# Editing a nanobody against C. elegans profilin-1

An arginine on a surface loop is the landmark of this site on profilin-1, an actin-binding protein from Caenorhabditis elegans. The binder was a 120-residue nanobody (VHH), numbered sequentially rather than by an antibody scheme. All structures and changes in binding were predicted by computation, and none was checked by measurement.

Target sequence: MSGWNAYIDTMTAAAPSIKRCAIVGAADGSVWARTEADNVFKASEEELKTFVALFNDVTQVPAKGADIEGVHYVVPRTEESLIFGKKENTGFFAVKTKSAVLIAVYEGPNEVAAQVRKAVESMQTYLNNAGY

Starting binder: EVQLVESGGGLVQPGGSLTLSCAASGFTFDNYALAWYRQAPGKKRELVAGISSGGDTVYADSVKGRFTISRDNAKNSVYLQMNSLRAEDTAVYYCAAPTPPPEGYGFDYWGQGTLVTVSS

Predicted complex (target, then binder):
């Protein structure tokens, strides 16, 4: 296993409700790895650049919500390194590490959202400890 | 402590209208997004509408164009105007808010609910 794809596989295995996810550069939104094939993560470069910039001041995000993959989500609240959003039976969690933003889009009721948060935060901790 | 109290449910005929209200207390209302969920018999709760702290809204496709969520920060209240009601809108409707940090994963705190029945 090479590159960043192993981390994608780890997150999706830890939380099966994740439909799509990506690891992107925190500075510019460049895609380091993403889900592919039938579950391709479909955000544009411009959208990802805008999205990662939200972490420059997370306190402003709940007022406007956030867009990912062309979908607008309401953001209930934020934490310093965490943004999450909801729309219908879907949502996302995004966490920032030293160098990256991890994004997971999931489907399902609120009961599965806790699994998704745990999966992305576990990977956040792992990458931060590894210097990323 | 967070409290959310829904009101305004009742029996209404198809095509009718209702306004649901939710009074909130125990948190910094102005800083949080709020939502309405519903749960029909035998189904899981589903998001109906959400409203950001700044007033931006999202809706389930099944209610888009018929329901309107709004908020009044001065009264710590959120509302759901429901028009053109259909039998499939029959459900218990819940006002929902996020749990304050460091816990939470969405709209994970709920009121007691208010029953809406759409029947001829």
């Amino acid at each position: 296993m090479s590159g960043w794809n192993a981390y994608i596989d780890t997150m999706t295995a830890a939380a099966p409700s994740i439909k799509r996810c990506a690891i992107v550069g925190a500075a510019d939104g460049s895609v380091w790895a993403r889900t592919e094939a039938d579950n391709v993560f479909k955000a544009s470069e411009e959208e990802l650049k805008t999205f990662v910039a939200l972490f420059n001041d997370v306190t402003q995000v709940p007022a406007k919500g956030a867009d990912i993959e062309g979908v607008h989500y309401v953001v209930p609240r934020t934490e310093e390194s965490l943004i999450f959003g909801k729309k219908e039976n879907t949502g996302f969690f995004a966490v920032k590490t030293k160098s990256a933003v991890l994004i997971a889009v999931y489907e399902g009721p609120n009961e599965v959202a806790a699994q998704v948060r745990k999966a992305v935060e576990s990977m956040q901790t792992y990458l931060n400890n590894a210097g990323y | 402590e967070v409290q959310l109290v829904e009101s305004g449910g009742g029996l209404v005929q198809p095509g009718g209208s209702l306004t649901l209200s939710c009074a909130a207390s125990g948190f910094t209302f102005d800083n949080y997004a709020l939502a309405w969920y519903r749960q029909a018999p035998g189904k899981k709760r589903e998001l109906v509408a959400g409203i950001s702290s700044g007033g931006d809204t999202v809706y389930a496709d099944s209610v888009k164009g018929r329901f309107t969520i709004s908020r009044d920060n001065a009264k710590n209240s959120v509302y759901l105007q429901m028009n053109s009601l259909r039998a499939e809108d029959t459900a218990v409707y819940y006002c929902a808010a996020p749990t304050p940090p460091p816990e939470g994963y969405g709209f994970d705190y709920w009121g007691q609910g208010t029953l809406v029945t759409v029947s001829s």

In the starting model, that arginine, target R77, lay against binder Y32, P98 and P101 and hydrogen-bonded to the backbone of CDR3, the third binding loop. Binder F107 rested on target V74, P76 and K86, CDR2 met target P62 and A63, and the framework reached target K87 and E88.

Each round edited the best binder so far, called the reference, and was compared with it.

## Round 1

Carrying I51Y + D56Y + Y59D + Y105L, the binder was predicted to bind like the reference, so the starting design stayed. Binder Y56 settled against target A63 and K64, which the aspartate had only grazed, while positions 51 and 59 remained marginal. The smaller L105 kept target A114 and reached R117 but gave up F93, N110 and A113. Binder S53 also lost its hydrogen bonding to target P62, so gains and losses may have cancelled.

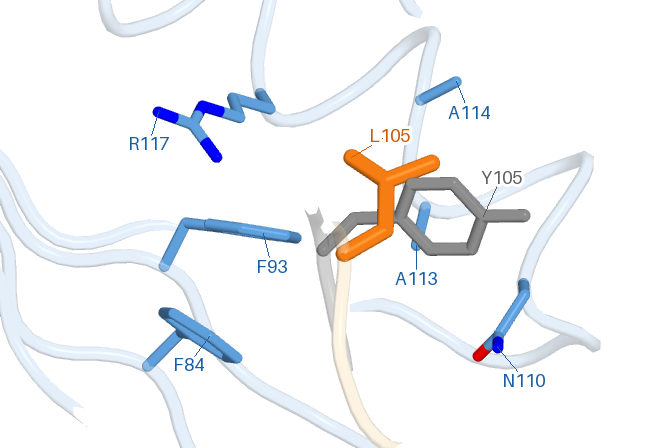
Y105L near target F93, N110, A114 and R117, with the old side chain gray, the new one orange and target residues blue. These views use one predicted model apiece and draw its polar contacts as dashes; the discussion ignores those that don't recur across predictions.

## Round 2

As a variant of the reference, P102E + E103D + G104D was predicted to be an equally effective binder and was not kept. In CDR3, D104 formed a salt bridge with target R77 and touched F84, but also sat near the like-charged target E79. Binder positions 102 and 103 lost their backbone hydrogen bonds to target R117 and R77, respectively, which may have offset the new charge pair.

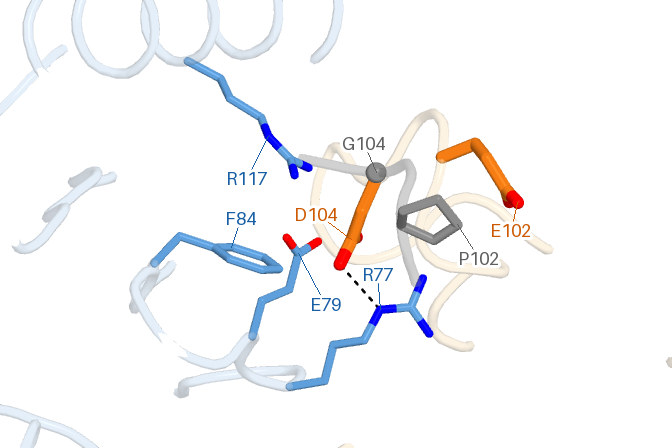
G104D and P102E with target R77, E79, F84 and R117.

## Round 3

Against the target, the D56S + A60M + T99S variant was predicted to perform on par with the reference, which stayed. Beforehand, binder D56 skimmed target A63, K64 and H72, binder A60 lay against target E88, and the T99 backbone bonded to target R77. The variant could not be placed reliably, leaving its contacts unknown.

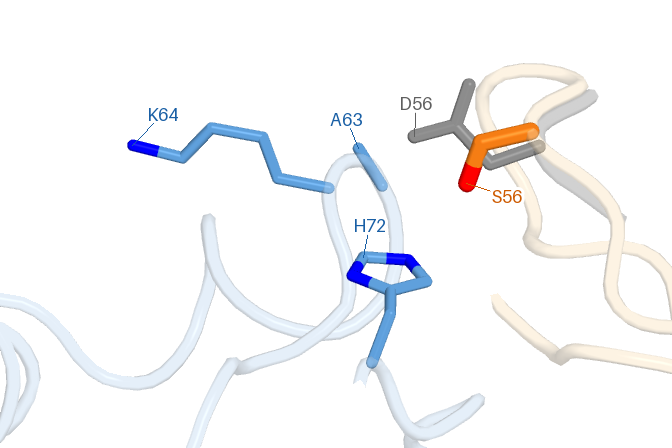
D56S with target A63, K64 and H72.

## Round 4

Carrying D56S + A60M + T99K, the binder was predicted to bind worse than the reference and was dropped. It differed from round 3 only by lysine instead of serine at binder position 99, so lysine appeared less suitable in this combination. No dependable model of the complex emerged to show why.

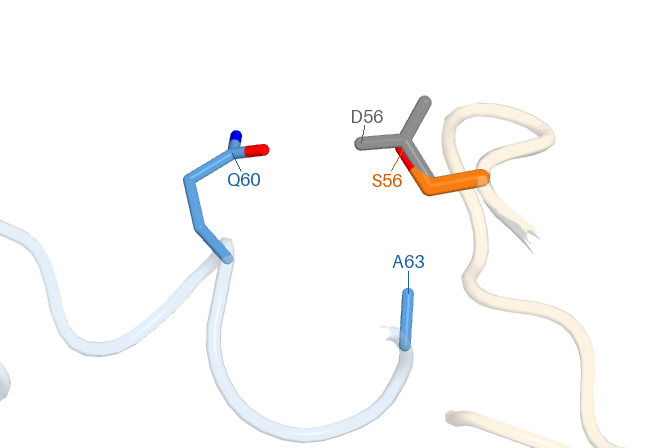
D56S with target Q60 and A63, the old binder laid onto the new pose.

## Round 5

D30R + N31D + A60M + T99K was predicted to be a stronger binder of the target and became the reference. In CDR1, R30 made no lasting contact and D31 only brushed target P62. Binder M60 still lay against target E88, and K99 kept the backbone bond to target R77. Elsewhere, binder D56 gained a hydrogen bond to target H72, while Y105 traded target F93 and N110 for R117.

Lysine at 99 was therefore not harmful in every setting. Retaining D56 or altering CDR1 could explain the difference from round 4.

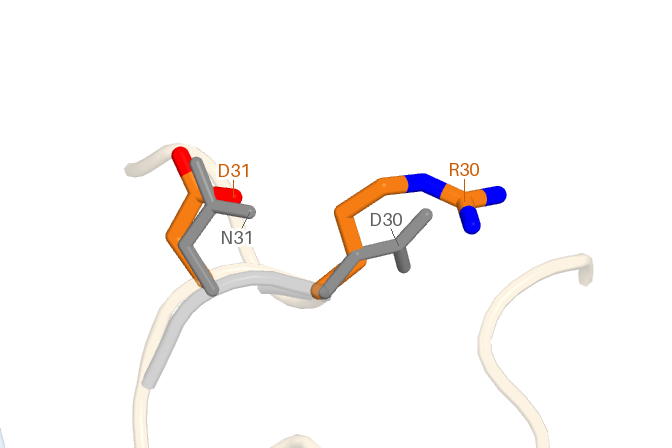
N31D and D30R, with no target residue close enough to be drawn.

## Round 6

Against the target, the R30D + P101W variant was predicted to perform far worse than the reference and was discarded. Binder R30 had no stable partner, whereas P101 had rested on target R77 and E79. Replacing a compact, rigid proline with bulky tryptophan may have disrupted CDR3, though the variant's placement was too uncertain to tell.

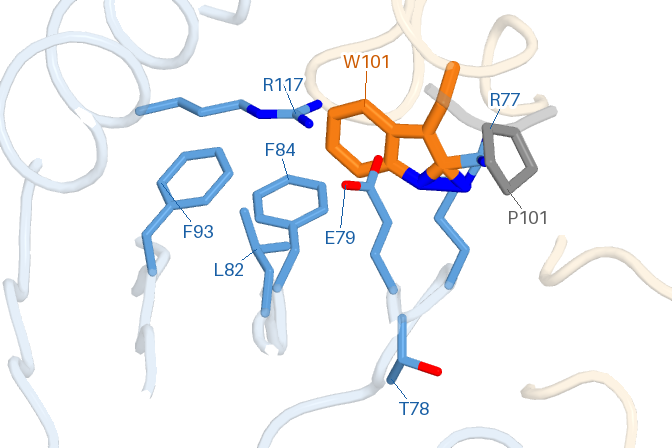
P101W with target R77, E79, F84 and R117.

## Round 7

Carrying R30D + S52G + P100E + Y109S, the binder was predicted to bind far better than the reference and replaced it. Binder G52 lost the serine's hydrogen bond to the backbone of target A63, but nearby S53 and D56 gained packing against target P62 and H72, respectively. Removing a side chain may have let CDR2 settle closer.

Binder E100, like the proline before it, only grazed target R77, and positions 30 and 109 stayed off the interface. These contacts do not fully explain so large a gain, and no edit was isolated. The presence of R30D here did make P101W the likelier cause of the loss in round 6.

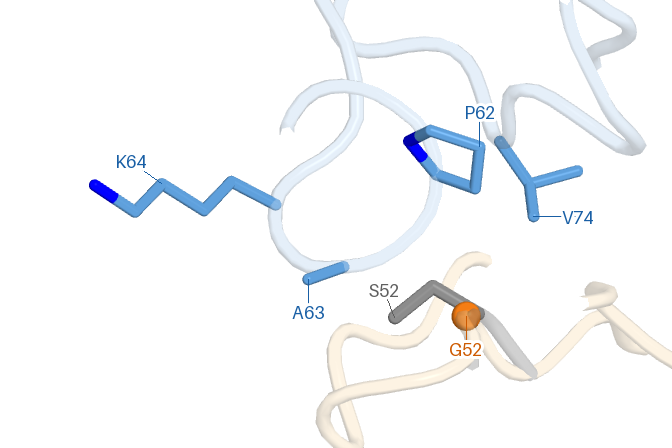
S52G with target P62, A63, K64 and V74.

## Round 8

As a variant of the reference, I51F + G104W + G106Y + D108Y was predicted to be a far weaker binder and was rejected. The backbone of binder G104 had bonded to target R117, and the other edited residues had made only glancing contact. No reliable arrangement was found for the variant. Glycines allow tight turns and close approach, so aromatic rings may have distorted or crowded CDR3.

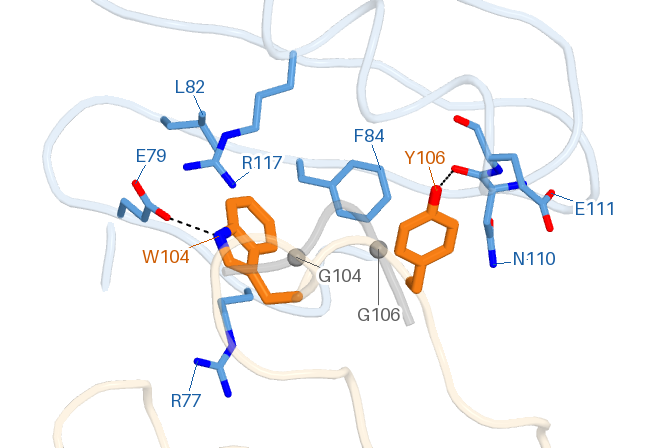
G104W and G106Y with target R77, F84, N110 and R117.

## Round 9

Against the target, the G50Y + S53D + D56Q + P101W variant was predicted to perform far worse than the reference and was set aside. It replaced binder S53, which had hydrogen-bonded to target P62 and A63, and binder D56, which had bonded to target H72. It also put a ring at position 50, formerly beside target V74, and repeated the suspect tryptophan. Without a trustworthy structure, these possible causes could not be separated.

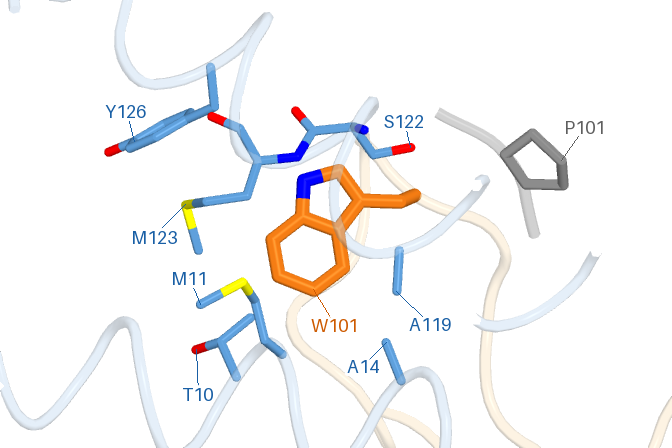
P101W with target M11, M123 and Y126, the old binder laid onto the new pose.

## Round 10

Carrying L34M + G55D + V58I + S109Y, the binder was predicted to bind slightly better and became the reference. Binder I58 kept hydrophobic contact with target Y73 and V74 while exchanging H72 for K87. Binder D55 only skimmed target A63, M34 and Y109 had no steady partners, and binder D61 lost a salt bridge to target K87. The contacts offer no clear reason for the small gain.

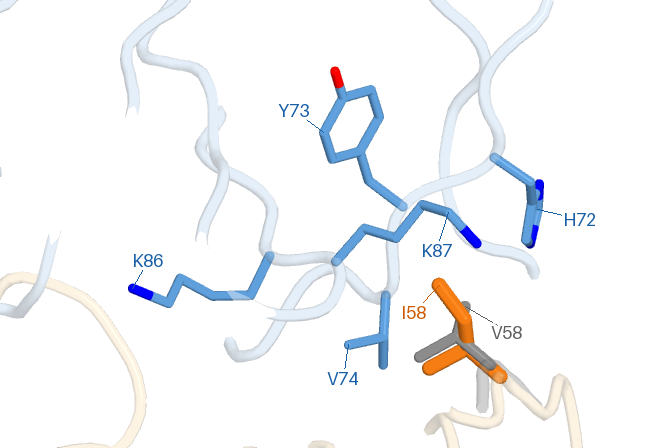
V58I with target H72, Y73, V74 and K87.

## Round 11

As a variant of the reference, I58E + P101E + G104W + D108Y was predicted to be a far weaker binder and was not kept. Binder E58 and D61 gained salt bridges to target K87, but position 58 left target Y73 and V74. In CDR3, E101 bonded to target R77 through its backbone but lost the proline's packing. W104 moved its backbone bond from target R117 to R77, and Y108 lost the aspartate's hydrogen bond to target N110. The new charge pairs apparently could not repay the lost packing and rearranged loop contacts.

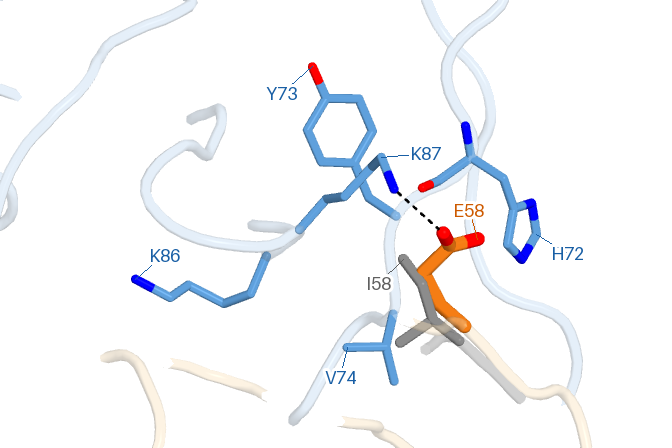
I58E with target H72, Y73, V74 and K87.

## Round 12

Against the target, the I58V + P101T + P102G variant was predicted to perform on par with the reference, which stayed. Binder V58 returned to target H72, and binder D61 regained its salt bridge to target K87. In CDR3, T101 made no lasting contact, while G102 took up a backbone bond to target R77 as E103 lost its own. Neither edited proline seemed indispensable in this combination.

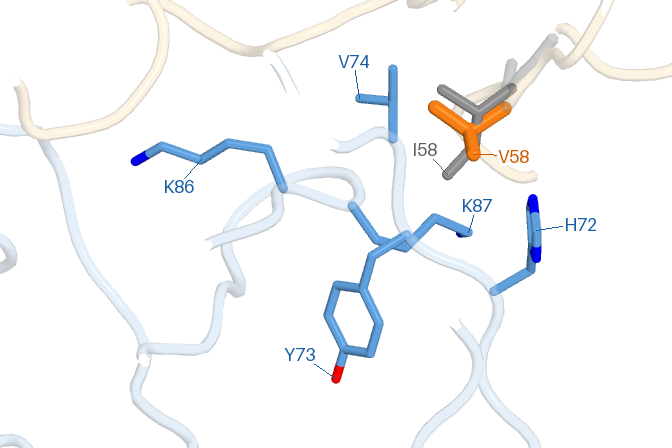
I58V with target H72, Y73, V74 and K87.

## Round 13

Carrying G50F + S53Y + T57H + F107L, the binder was predicted to bind far worse than the reference and was dropped. The edits enlarged CDR2 residues that had faced target P62, A63, H72 and V74, and removed the F107 ring that had covered target V74, P76 and K86. Crowding and lost packing are both plausible, but the new complex could not be modelled with confidence.

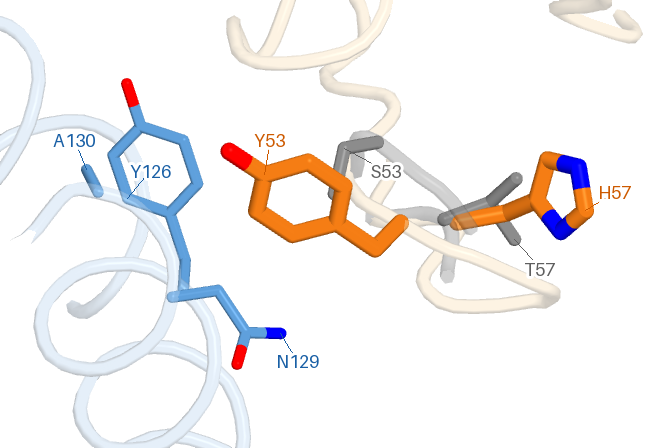
S53Y and T57H with target Y126, N129 and A130, the old binder laid onto the new pose.

## Round 14

As a variant of the reference, I58V + P101H + Y105I was predicted to be an equally effective binder and was not adopted. Binder I105 kept target A113, A114 and R117 and added F93 and N110, suggesting that this patch accepts an aliphatic side chain as well as a ring. Binder H101 exchanged the proline's packing for a backbone bond to target R77, and V58 behaved as in round 12.

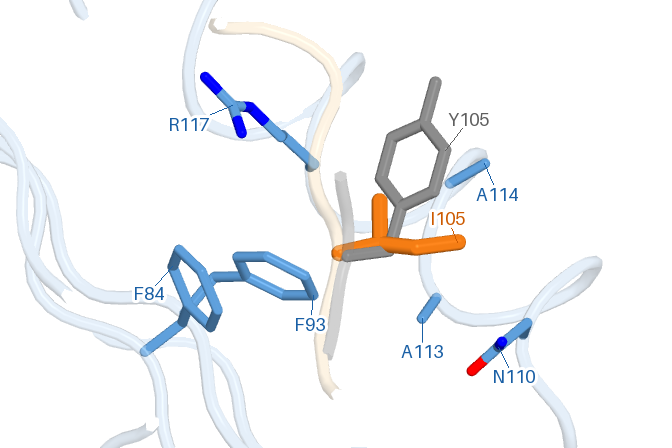
Y105I with target F93, N110, A113, A114 and R117.

## Round 15

Against the target, the D31I + I51V + S53T + I58V variant was predicted to perform slightly better and became the reference. Binder T53 preserved the serine's hydrogen bonds to target P62 and A63, and V58 spanned target H72, Y73, V74 and K87. Target K87 also gained a bond to the binder's Y59 backbone and a salt bridge with binder D61. Binder I31 made no steady contact, and V51 remained marginal. Similar K87 bonds had come without improvement in rounds 12 and 14, so they do not explain the gain alone.

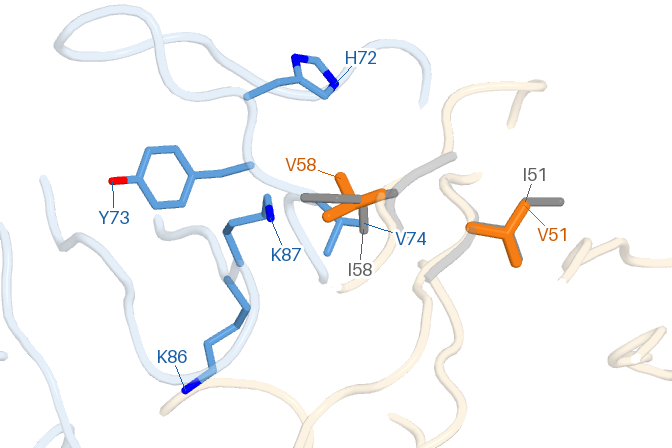
I58V and I51V with target H72, Y73, V74 and K87.

## Round 16

Carrying I31T + T53P, the binder was predicted to bind like the reference, which was retained. Binder T31 only brushed target P62. Proline has neither a hydroxyl nor a backbone NH, and binder P53 lost the hydrogen bonds to target P62 and A63 while nestling against those residues. A close fit may have substituted for the polar contacts.

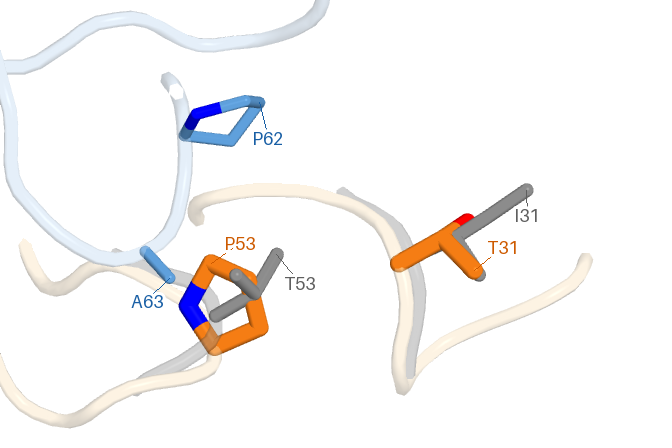
T53P and I31T with target P62 and A63.

## Round 17

As a variant of the reference, P101Q was predicted to be a slightly weaker binder and was not kept. Binder Q101 still touched target E79 but no longer lay against R77, and binder Y105 lost its contact with target R117. This lone edit suggested a modest advantage for proline, perhaps from its fit against the arginine or its stiffening of the loop.

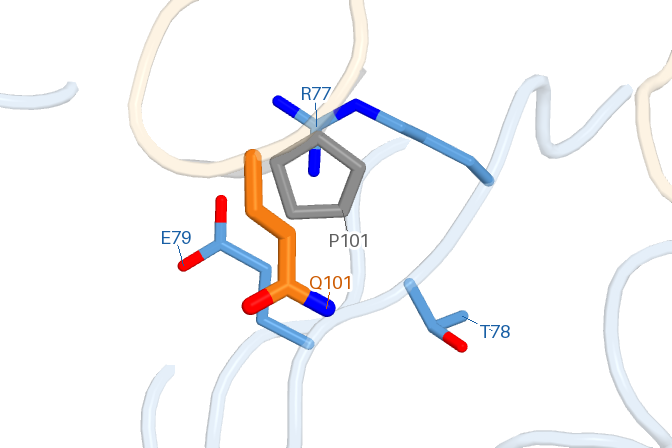
P101Q with target R77, T78 and E79.

## The final design

The best design came from round 15 and was predicted to bind far better than the start, with a confidently modelled interface. Its net edits were N31I + L34M + I51V + S52G + S53T + G55D + A60M + T99K + P100E.

Final binder: EVQLVESGGGLVQPGGSLTLSCAASGFTFDIYAMAWYRQAPGKKRELVAGVGTGDDTVYMDSVKGRFTISRDNAKNSVYLQMNSLRAEDTAVYYCAAPKEPPEGYGFDYWGQGTLVTVSS

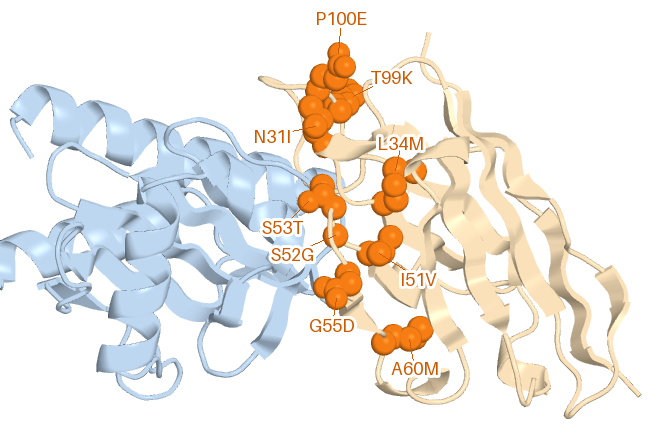
The final complex, with the target pale blue, the binder pale orange and side chains that differ from the start as orange spheres.

## What this target wants from a binder

The predictions favor a CDR3 that offers backbone hydrogen bonds to target R77 and R117, with binder Y32, A33, P98 and F107 packed around target V74, P76 and R77. Proline is mildly preferred over glutamine at binder position 101, and the best design kept glycine at 104 and 106. Position 105 accepts tyrosine, leucine or isoleucine against the target helix around A114.

In CDR2, they favor glycine at 50 and 52, a compact residue at 53, aspartate at 56 facing target H72, and valine or isoleucine at 58 over target Y73 and V74. Binder framework residues L47, M60 and D61 supply packing and a charge pair at target K87 and E88.

The predictions argue against large aromatics at binder positions 50, 101 and 104, and against trading hydrophobic packing for a salt bridge. Most of these preferences were inferred from combined edits, so they are less certain for any single position.